# Reshaping an antibody Fv against Ectobacillus DnaK

## The starting design

The target was a sequence from Ectobacillus annotated as the molecular chaperone DnaK, possibly a single domain of it.

Target: MDTATIYFDIRQELELIRRELRARLAQEQHQMYFMETSVELFGPVLTEEEAKRRTVLQHIQEDLKDVELALCKMDNGTYGVCEETGQTLSLRQLHIMPTARTMNELLYQRLQSV

Starting Fv: VH: QVQLQQPGAELVKPGASVKLSCKASGYDFTDDWMHWVKQRPGRGLEWIGRINTDKGITAYNEKFKSKATLTVDKPSSTAYMALSSLTSADSAVYYCARLIFLPGPGGDYWGQGTTLTVSS VL: QAVVTQESALTTSPGETVTLTCRSSTGAVTEDNHANWVQEKPDHLFTGLIGGTDSRYPGVPARFSGSLIGDKAALTITGGQTEDEAIYFCALELENSIVFGGGTKLTVL

Predicted complex (target, then binder):
């Protein structure tokens, strides 16, 4: 009766990924705090490592945003629709890239897989 | 309770323009698509176009590109369709609809339609 | 331009199974056309039944099912009821457009 989900296993995968990203985010935030409090002691040597850590932190935050948006869309009933065109994204392609928001993302993903 | 509220009827003269409204309530209007559909008496349905309720991005059926203009007022959760240069062929019932082709928890919702009569 | 074709009218009886079809002028209907079925009852009451070819919307009775049969989309009503007397539209996503069929008037005698 409930149409809850032609994408049920996609949702379960996203929930697992969200949990893993949240754990990594907390770990990286703790390491950034440690790095920030240590800069006065180790100066220039830590600046390059701090920059690498900031890049990793930023990537984790961006990935987490994408996963949380996809899950929010599933809750709102808008998942699987291209944000730019309103076309329905292919279910097969959503299994490959669950966080896809546009048709173009799916096209570029196929080209990259070669 | 999800509702798409449309005026019941509009009467206009040939050559004029009209702006039909569709007020949404009972669901999250953000980052969704509102569709517009035309129904003439005893005939099928024609898809006019859709608009993203957050970004205002539109897509139109080619047949209606010069006839219809879709807009949204996000603060009032209201979608609009303007029809220009009206003729008797534009007399129809016009629906707004939230259509999702991959079913999820919200479902599809249709307005009750506005009956547009173009008459001299 | 693409045309979506449905039977203009079908008659069934309570308890019988009836199948409505939806054909595209552009070729075989596939899963990528995301066939959608909508019921219209008197006074312009529209209710979505099926989307994504075979998935029921919330609250739709289990007697309604969707499928692909050959090169067409199909709506099957298993054990039809008198309240199922209505007009049924299919809609297909064809490129960046949505195309509705002409509708099938189902009479339940």
């Amino acid at each position: 009766m409930d149409t809850a989900t032609i994408y049920f296993d996609i949702r379960q995968e996203l929930e697992l990924i969200r949990r893993e990203l949240r754990a990594r985010l907390a770990q990286e935030q703790h390491q950034m705090y440690f790095m920030e409090t240590s800069v006065e002691l180790f100066g220039p040597v830590l600046t390059e490592e701090e920059a690498k850590r900031r890049t990793v932190l930023q990537h984790i935050q961006e990935d987490l945003k994408d996963v949380e948006l996809a899950l929010c869309k599933m809750d709102n009933g808008t998942y699987g629709v291209c944000e730019e065109t309103g076309q329905t994204l292919s279910l097969r392609q959503l299994h490959i890239m669950p966080t896809a928001r546009t048709m173009n993302e799916l096209l570029y993903q196929r080209l990259q897989s070669v | 309770q999800v509702q798409l509220q449309q005026p019941g009827a509009e009467l206009v003269k040939p050559g004029a323009s009209v702006k039909l409204s569709c007020k949404a309530s009972g669901y999250d209007f953000t980052d969704d698509w509102m569709h517009w559909v035309k129904q003439r008496p005893g005939r099928g349905l024609e898809w006019i176009g859709r608009i993203n309720t957050d970004k205002g991005i539109t897509a139109y059926n080619e047949k209606f590109k010069s006839k219809a203009t879709l807009t949204v007022d996000k603060p009032s959760s209201t979608a609009y369709m303007a029809l220009s240069s009206l003729t008797s062929a534009d007399s129809a019932v016009y629906y707004c609809a939230r259509l999702i082709f991959l079913p999820g928890p919200g479902g599809d919702y249709w307005g009750q339609g506005t009956t547009l009569t173009v008459s001299s | 331009q693409a045309v979506v074709t449905q039977e203009s009218a079908l008659t069934t009886s309570p308890g019988e199974t009836v199948t409505l079809t939806c054909r595209s002028s552009t070729g075989a209907v596939t899963e990528d056309n995301h066939a959608n079925w909508v019921q219209e009852k008197p006074d312009h009451l529209f209710t979505g039944l099926i989307g994504g070819t075979d998935s029921r919307y919330p609250g739709v009775p289990a007697r309604f099912s969707g499928s692909l049969i050959g090169d067409k989309a199909a709506l099957t009503i298993t054990g039809g009821q008198t309240e199922d007397e209505a007009i049924y539209f299919c809609a297909l996503e064809l490129e960046n457009s949505i195309v509705f069929g002409g509708g099938t008037k189902l009479t339940v005698l």

Residues are numbered sequentially along each chain, not by an antibody scheme, and binder residues are marked VH or VL. All structures and binding outcomes were computed rather than measured.

The Fv sat across a target loop running from G77 to S90. VH W33 lay along target E83 to G86, VH R50 hydrogen-bonded to the backbone of target T85, and VL E93 to the backbone and side chain of target T88. CDR-H3 reached the target's N-terminal helix, while VH D31 and VH K55 formed salt bridges with target K73 and E83, respectively.

Each trial altered the best design so far, called the template.

## Trial 1: VH W33S + VH F101M

Relative to the template, VH W33S + VH F101M was predicted to make the Fv a far poorer binder. In CDR-H1, VH W33 had covered target E83 to G86, while VH F101 in CDR-H3 only grazed target T88. The variant could not be placed reliably. Serine offers little of tryptophan's flat surface, a plausible cause, though the changes were not separated.

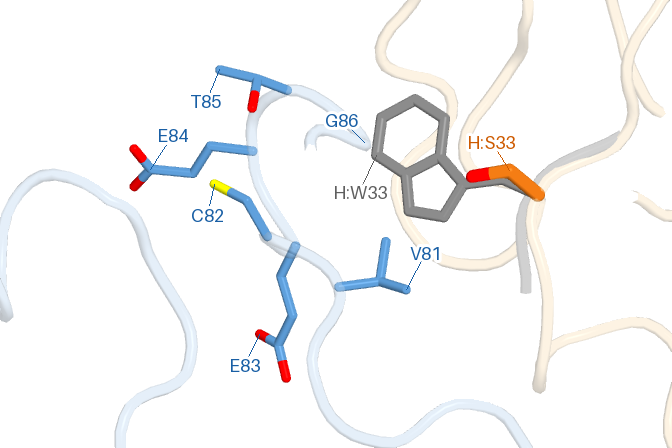
VH W33S, laid onto the template's pose, beside target V81 to G86, with the old side chain gray, the new one orange and target residues blue. The close-ups each come from a single predicted structure, whose polar contacts are dashed; some don't hold up in repeat predictions, and the text doesn't count them.

## Trial 2: VH P103I + VL E93L

VH P103I + VL E93L greatly weakened predicted binding. VH P103 in CDR-H3 had brushed target T3, I6 and Y7, and VL E93 in CDR-L3 had hydrogen-bonded to target T88. No dependable pose emerged. Leucine's side chain cannot form hydrogen bonds, and removing proline may have loosened CDR-H3, so either could be responsible.

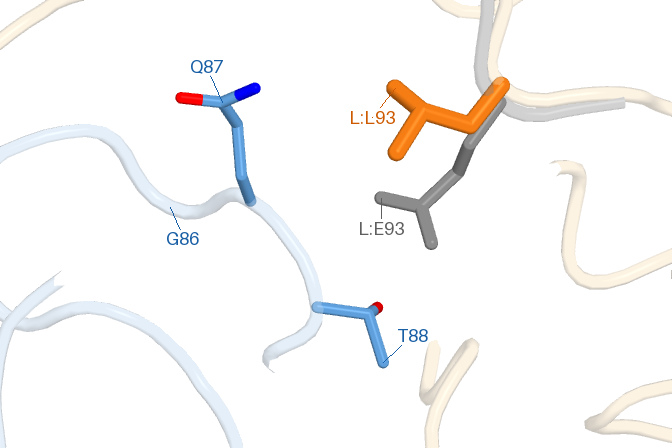
VL E93L, laid onto the template's pose, beside target G86, Q87 and T88.

## Trial 3: VH G104H

VH G104H lowered the expected affinity. This CDR-H3 glycine had made a backbone hydrogen bond to target T3, whereas histidine rested against target G77. VH P103 gained packing on target I6, but VH R98 lost its bond to target N76, and VH D32 and VH W33 gave up some packing. A bulky side chain probably rearranged the loop.

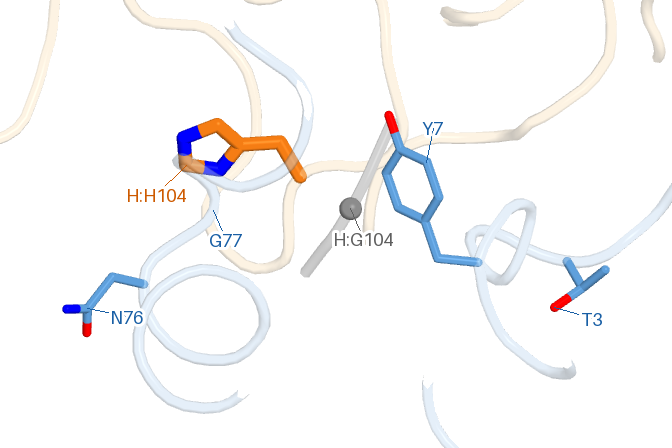
VH G104H with target T3, Y7, N76 and G77.

## Trial 4: VH R50Y

VH R50Y was computed to be strongly unfavorable. The CDR-H2 arginine had donated a hydrogen bond to the backbone of target T85 and leaned on G86. With tyrosine, no credible complex was found. Arginine's flexible reach suits an exposed backbone carbonyl, and a rigid ring probably could not reproduce it.

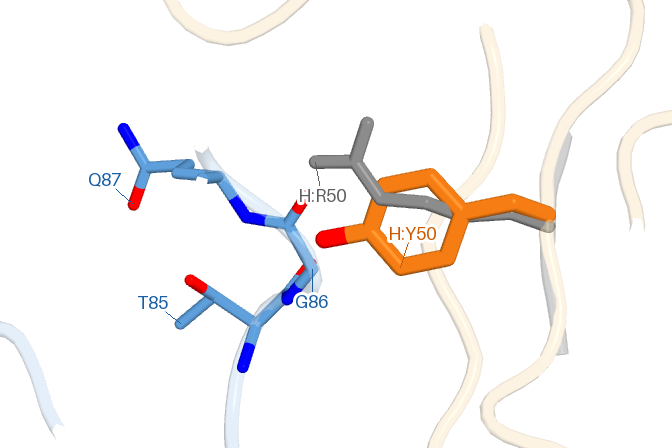
VH R50Y, laid onto the template's pose, beside target T85, G86 and Q87.

## Trial 5: VH D31Y

With VH D31Y, the modelled association seemed to improve. The CDR-H1 aspartate had paired with target K73 but also sat near the like charge of target E83. Tyrosine packed against both, as well as target L69. Added surface and relief from repulsion apparently outweighed losing that salt bridge and the one between VH K55 and target E83. This variant became the template.

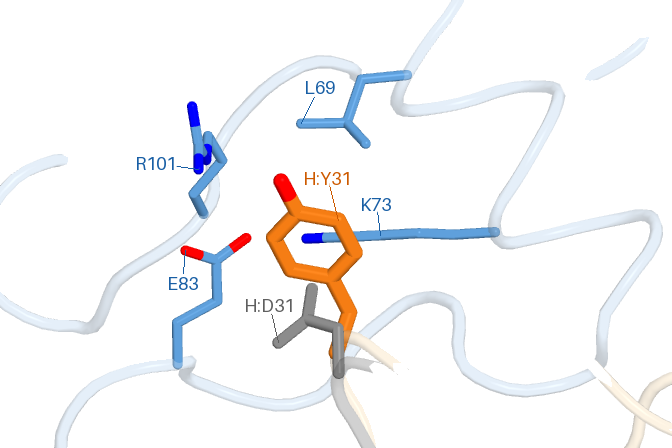
VH D31Y with target L69, K73, E83 and R101.

## Trial 6: VH Y31T + VH W33K + VL E93L

VH Y31T + VH W33K + VL E93L was predicted to make the Fv a much poorer binder than the template. The changes removed the VH Y31 ring from target L69, K73 and E83, the VH W33 ring from target V81 to G86, and the VL E93 hydrogen bonds to target T88. The pose became uncertain, and no single loss can be blamed.

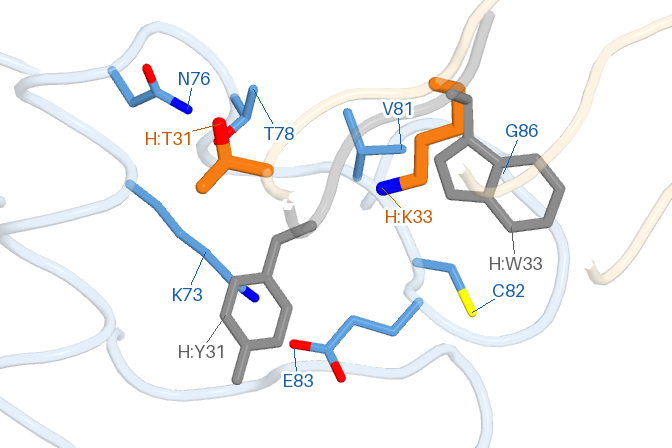
VH W33K and VH Y31T, laid onto the template's pose, beside target K73, N76, T78, V81, C82, E83 and G86.

## Trial 7: VH L102M

VH L102M had essentially no effect on predicted binding. In CDR-H3, methionine kept leucine's packing on target I6 and T88 and added a backbone hydrogen bond to target Y7. The similarly sized hydrophobic side chains seemed interchangeable here, and the template kept leucine.

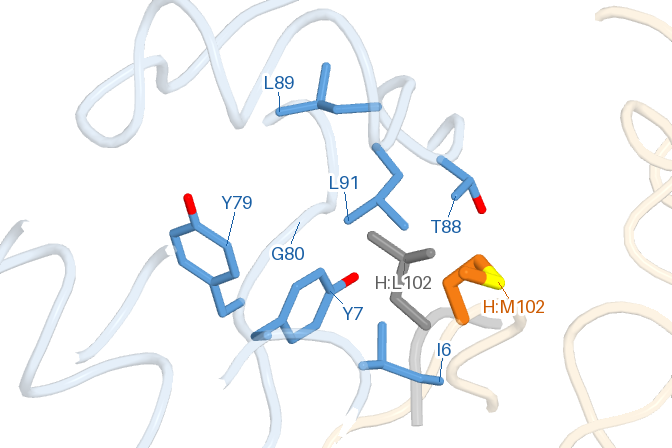
VH L102M with target I6, Y7, Y79, G80, T88, L89 and L91.

## Trial 8: VH T30D + VH Y31Q + VH W33Y

VH T30D + VH Y31Q + VH W33Y sharply reduced the expected affinity. VH T30 had only skimmed target N76 and T78, but both neighboring rings had packed extensively, and VH W33 had hydrogen-bonded to the backbone of target C82. The remodelled CDR-H1 yielded no trustworthy pose. Tyrosine may be too small to replace tryptophan, although the other changes cloud that reading.

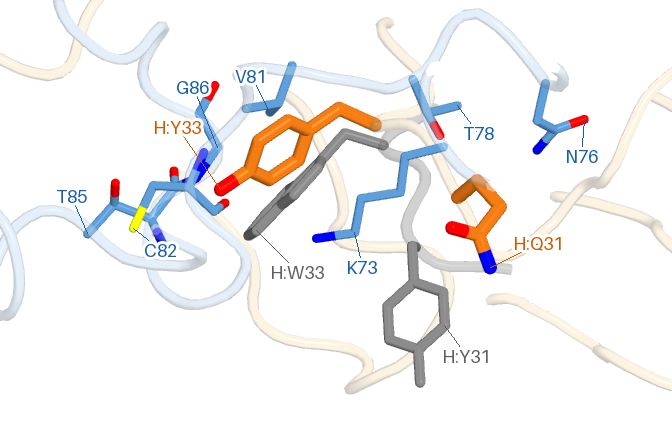
VH W33Y and VH Y31Q, laid onto the template's pose, beside target K73, N76, T78, V81, C82, T85 and G86.

## Trial 9: VH D28R + VL G52S

VH D28R + VL G52S was computed to be favorable. In CDR-H1, arginine kept aspartate's backbone hydrogen bond to target N76. In CDR-L2, glycine had grazed target I6, and serine made no consistent contact. Elsewhere, VL H34 gained packing on target S90. The charge reversal might suit this rather acidic target, but the contacts do not explain the gain or assign it to either change. Both were carried forward.

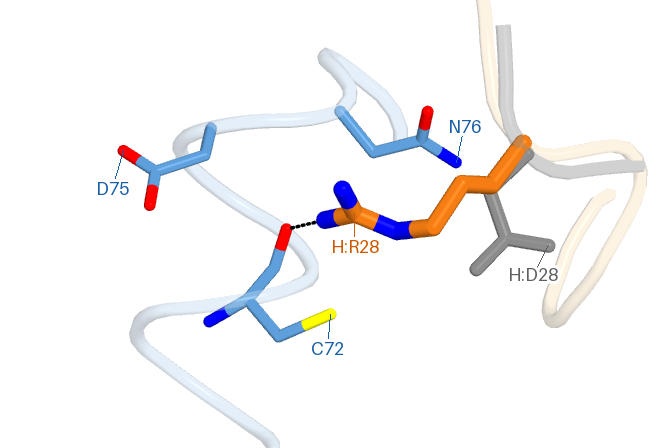
VH D28R with target C72, D75 and N76.

## Trial 10: VH Y31G + VH L102M

With VH Y31G + VH L102M, the modelled association seemed to hold. Glycine gave up tyrosine's packing and merely brushed target T78, while nearby CDR-H1 contacts with target N76 and T78 disappeared. Methionine extended leucine's contacts with target I6 and L91 to Y7, G80, T88 and L94, and VL H34 gained a hydrogen bond to target T88. Gains and losses may have cancelled. Neither change was kept.

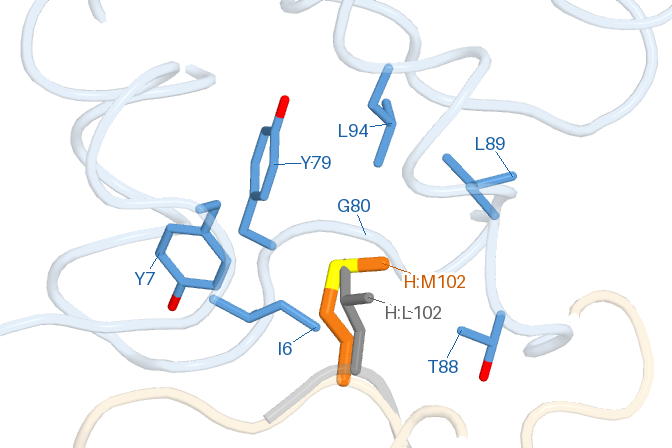
VH L102M with target I6, Y7, Y79, G80, T88, L89 and L94.

## Trial 11: VH D32F

Relative to the template, VH D32F was predicted to make the Fv a far poorer binder. Phenylalanine packed on target T78, as aspartate had, but the pose shifted. VH Y27 and VH R28 lost hold of target N76, and VH Y31 moved from target L69 to N76. In this template, the larger ring apparently displaced CDR-H1 without enough compensation.

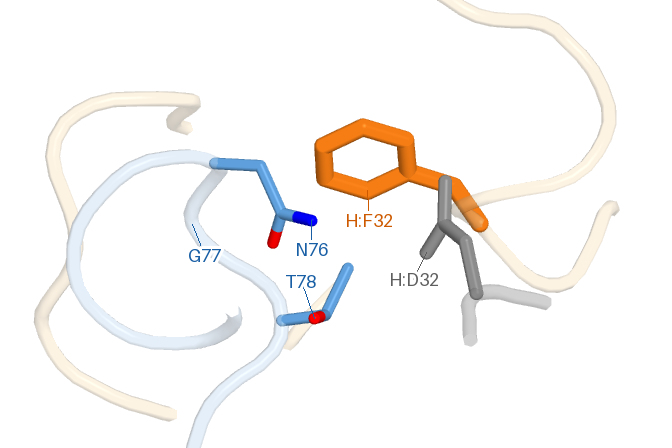
VH D32F with target N76, G77 and T78.

## Trial 12: VH W33H

VH W33H severely weakened predicted binding. Tryptophan had spanned target E83 to G86 and bonded to the backbone of C82, whereas histidine retained only G86. VH Y31 also slipped off target E83 toward C72 and N76. This isolated change suggests that the loop needs tryptophan's full breadth, consistent with the earlier serine, lysine and tyrosine variants.

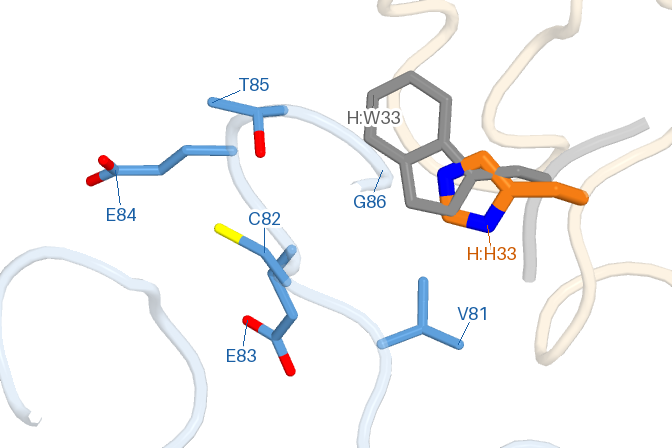
VH W33H with target V81 to G86.

## Trial 13: VH Y27R + VH P105S

VH Y27R + VH P105S left the expected affinity about where it was. In CDR-H1, arginine replaced tyrosine's packing on target N76 with a hydrogen bond to its backbone, while VH R28 lost its own bond there. In CDR-H3, serine touched the target as lightly as proline had. Other contacts came and went, suggesting an even exchange, and the template stayed.

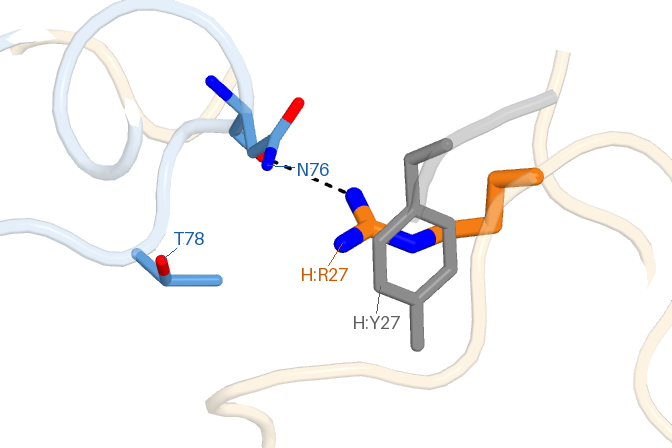
VH Y27R with target N76 and T78.

## Trial 14: VH G106S

VH G106S was computed to be roughly neutral. The CDR-H3 glycine had just reached target G77, and serine found no stable partner. VH L102 and VH P103 gained packing, while VL H34 lost target S90. A small polar side chain seemed tolerated but was not retained.

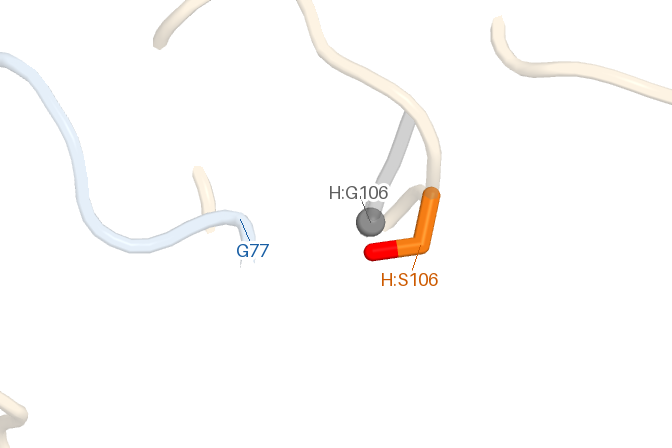
VH G106S with target G77.

## Trial 15: VH D32F + VH L102M + VH G106A

With VH D32F + VH L102M + VH G106A, the modelled association seemed to improve. VH F32 packed on target T78, and again the pose shifted and VH Y27 and VH R28 released target N76. This time VH A106 settled against target G77, and VH M102 traded target I6 for Y7, G80 and T88 while keeping L91. VH Y31 moved onto target N76 and T78.

Alone, VH D32F had been very costly and VH L102M neutral, while VH G106A was never tested separately. Closer CDR-H3 packing may have supported the shifted pose, but the credit belongs to the combination, which became the template.

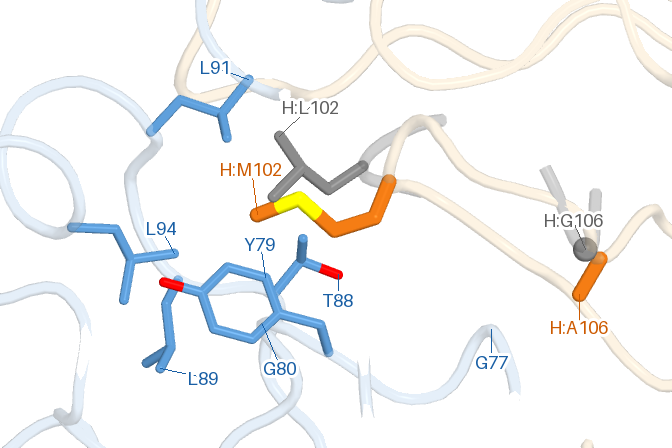
VH L102M and VH G106A with target G77, Y79, G80, T88, L89, L91 and L94.

## Trial 16: VH F32H + VH R50Y

VH F32H + VH R50Y was predicted to make the Fv a much poorer binder than the template. It placed a more polar ring at the target T78 contact and removed arginine's hydrogen bond to target T85. No convincing pose resulted. VH R50Y had done this alone before, so little can be concluded about histidine.

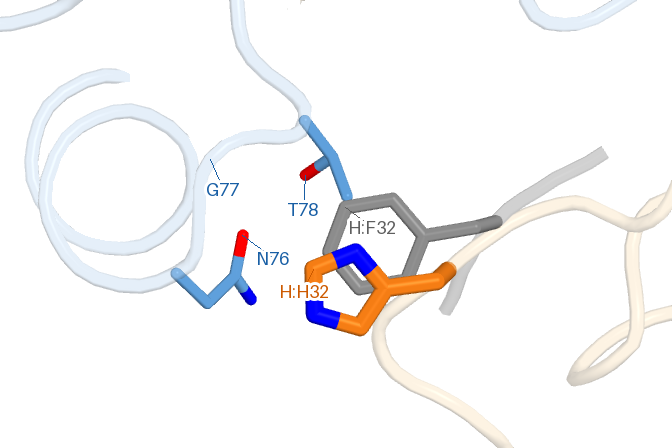
VH F32H, laid onto the template's pose, beside target N76, G77 and T78.

## The final design

The best design came from trial 15 and carried VH D28R + VH D31Y + VH D32F + VH L102M + VH G106A + VL G52S. It was predicted to bind far better than the start, with a confidently modelled interface in which VL S52 and VL D54 also hydrogen-bonded to target T3.

Final Fv: VH: QVQLQQPGAELVKPGASVKLSCKASGYRFTYFWMHWVKQRPGRGLEWIGRINTDKGITAYNEKFKSKATLTVDKPSSTAYMALSSLTSADSAVYYCARLIFMPGPAGDYWGQGTTLTVSS VL: QAVVTQESALTTSPGETVTLTCRSSTGAVTEDNHANWVQEKPDHLFTGLIGSTDSRYPGVPARFSGSLIGDKAALTITGGQTEDEAIYFCALELENSIVFGGGTKLTVL

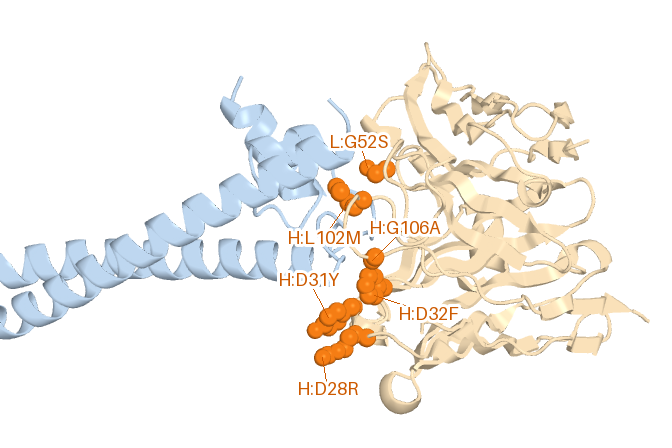
The whole final complex, with the target pale blue, the binder pale orange and side chains that differ from the start as orange spheres.

## What this target wants from a binder

The predictions favor a firm hold on the target's E84 to T88 stretch, with tryptophan at VH 33 lying along the loop and arginine at VH 50 bonding to its backbone. They also support a hydrogen-bonding glutamate at VL 93 facing target T88, although it was never changed alone.

Around that core, they favor tyrosine over aspartate at VH 31, leucine or methionine at VH 102 near target L91, and a small residue at VH 106 beside target G77. Phenylalanine at VH 32 was favored only alongside VH L102M + VH G106A, and VH D28R + VL G52S was tested only as a pair.

They argue against a smaller side chain at VH 33, tyrosine at VH 50, histidine in place of VH G104, and phenylalanine at VH 32 without the accompanying CDR-H3 changes.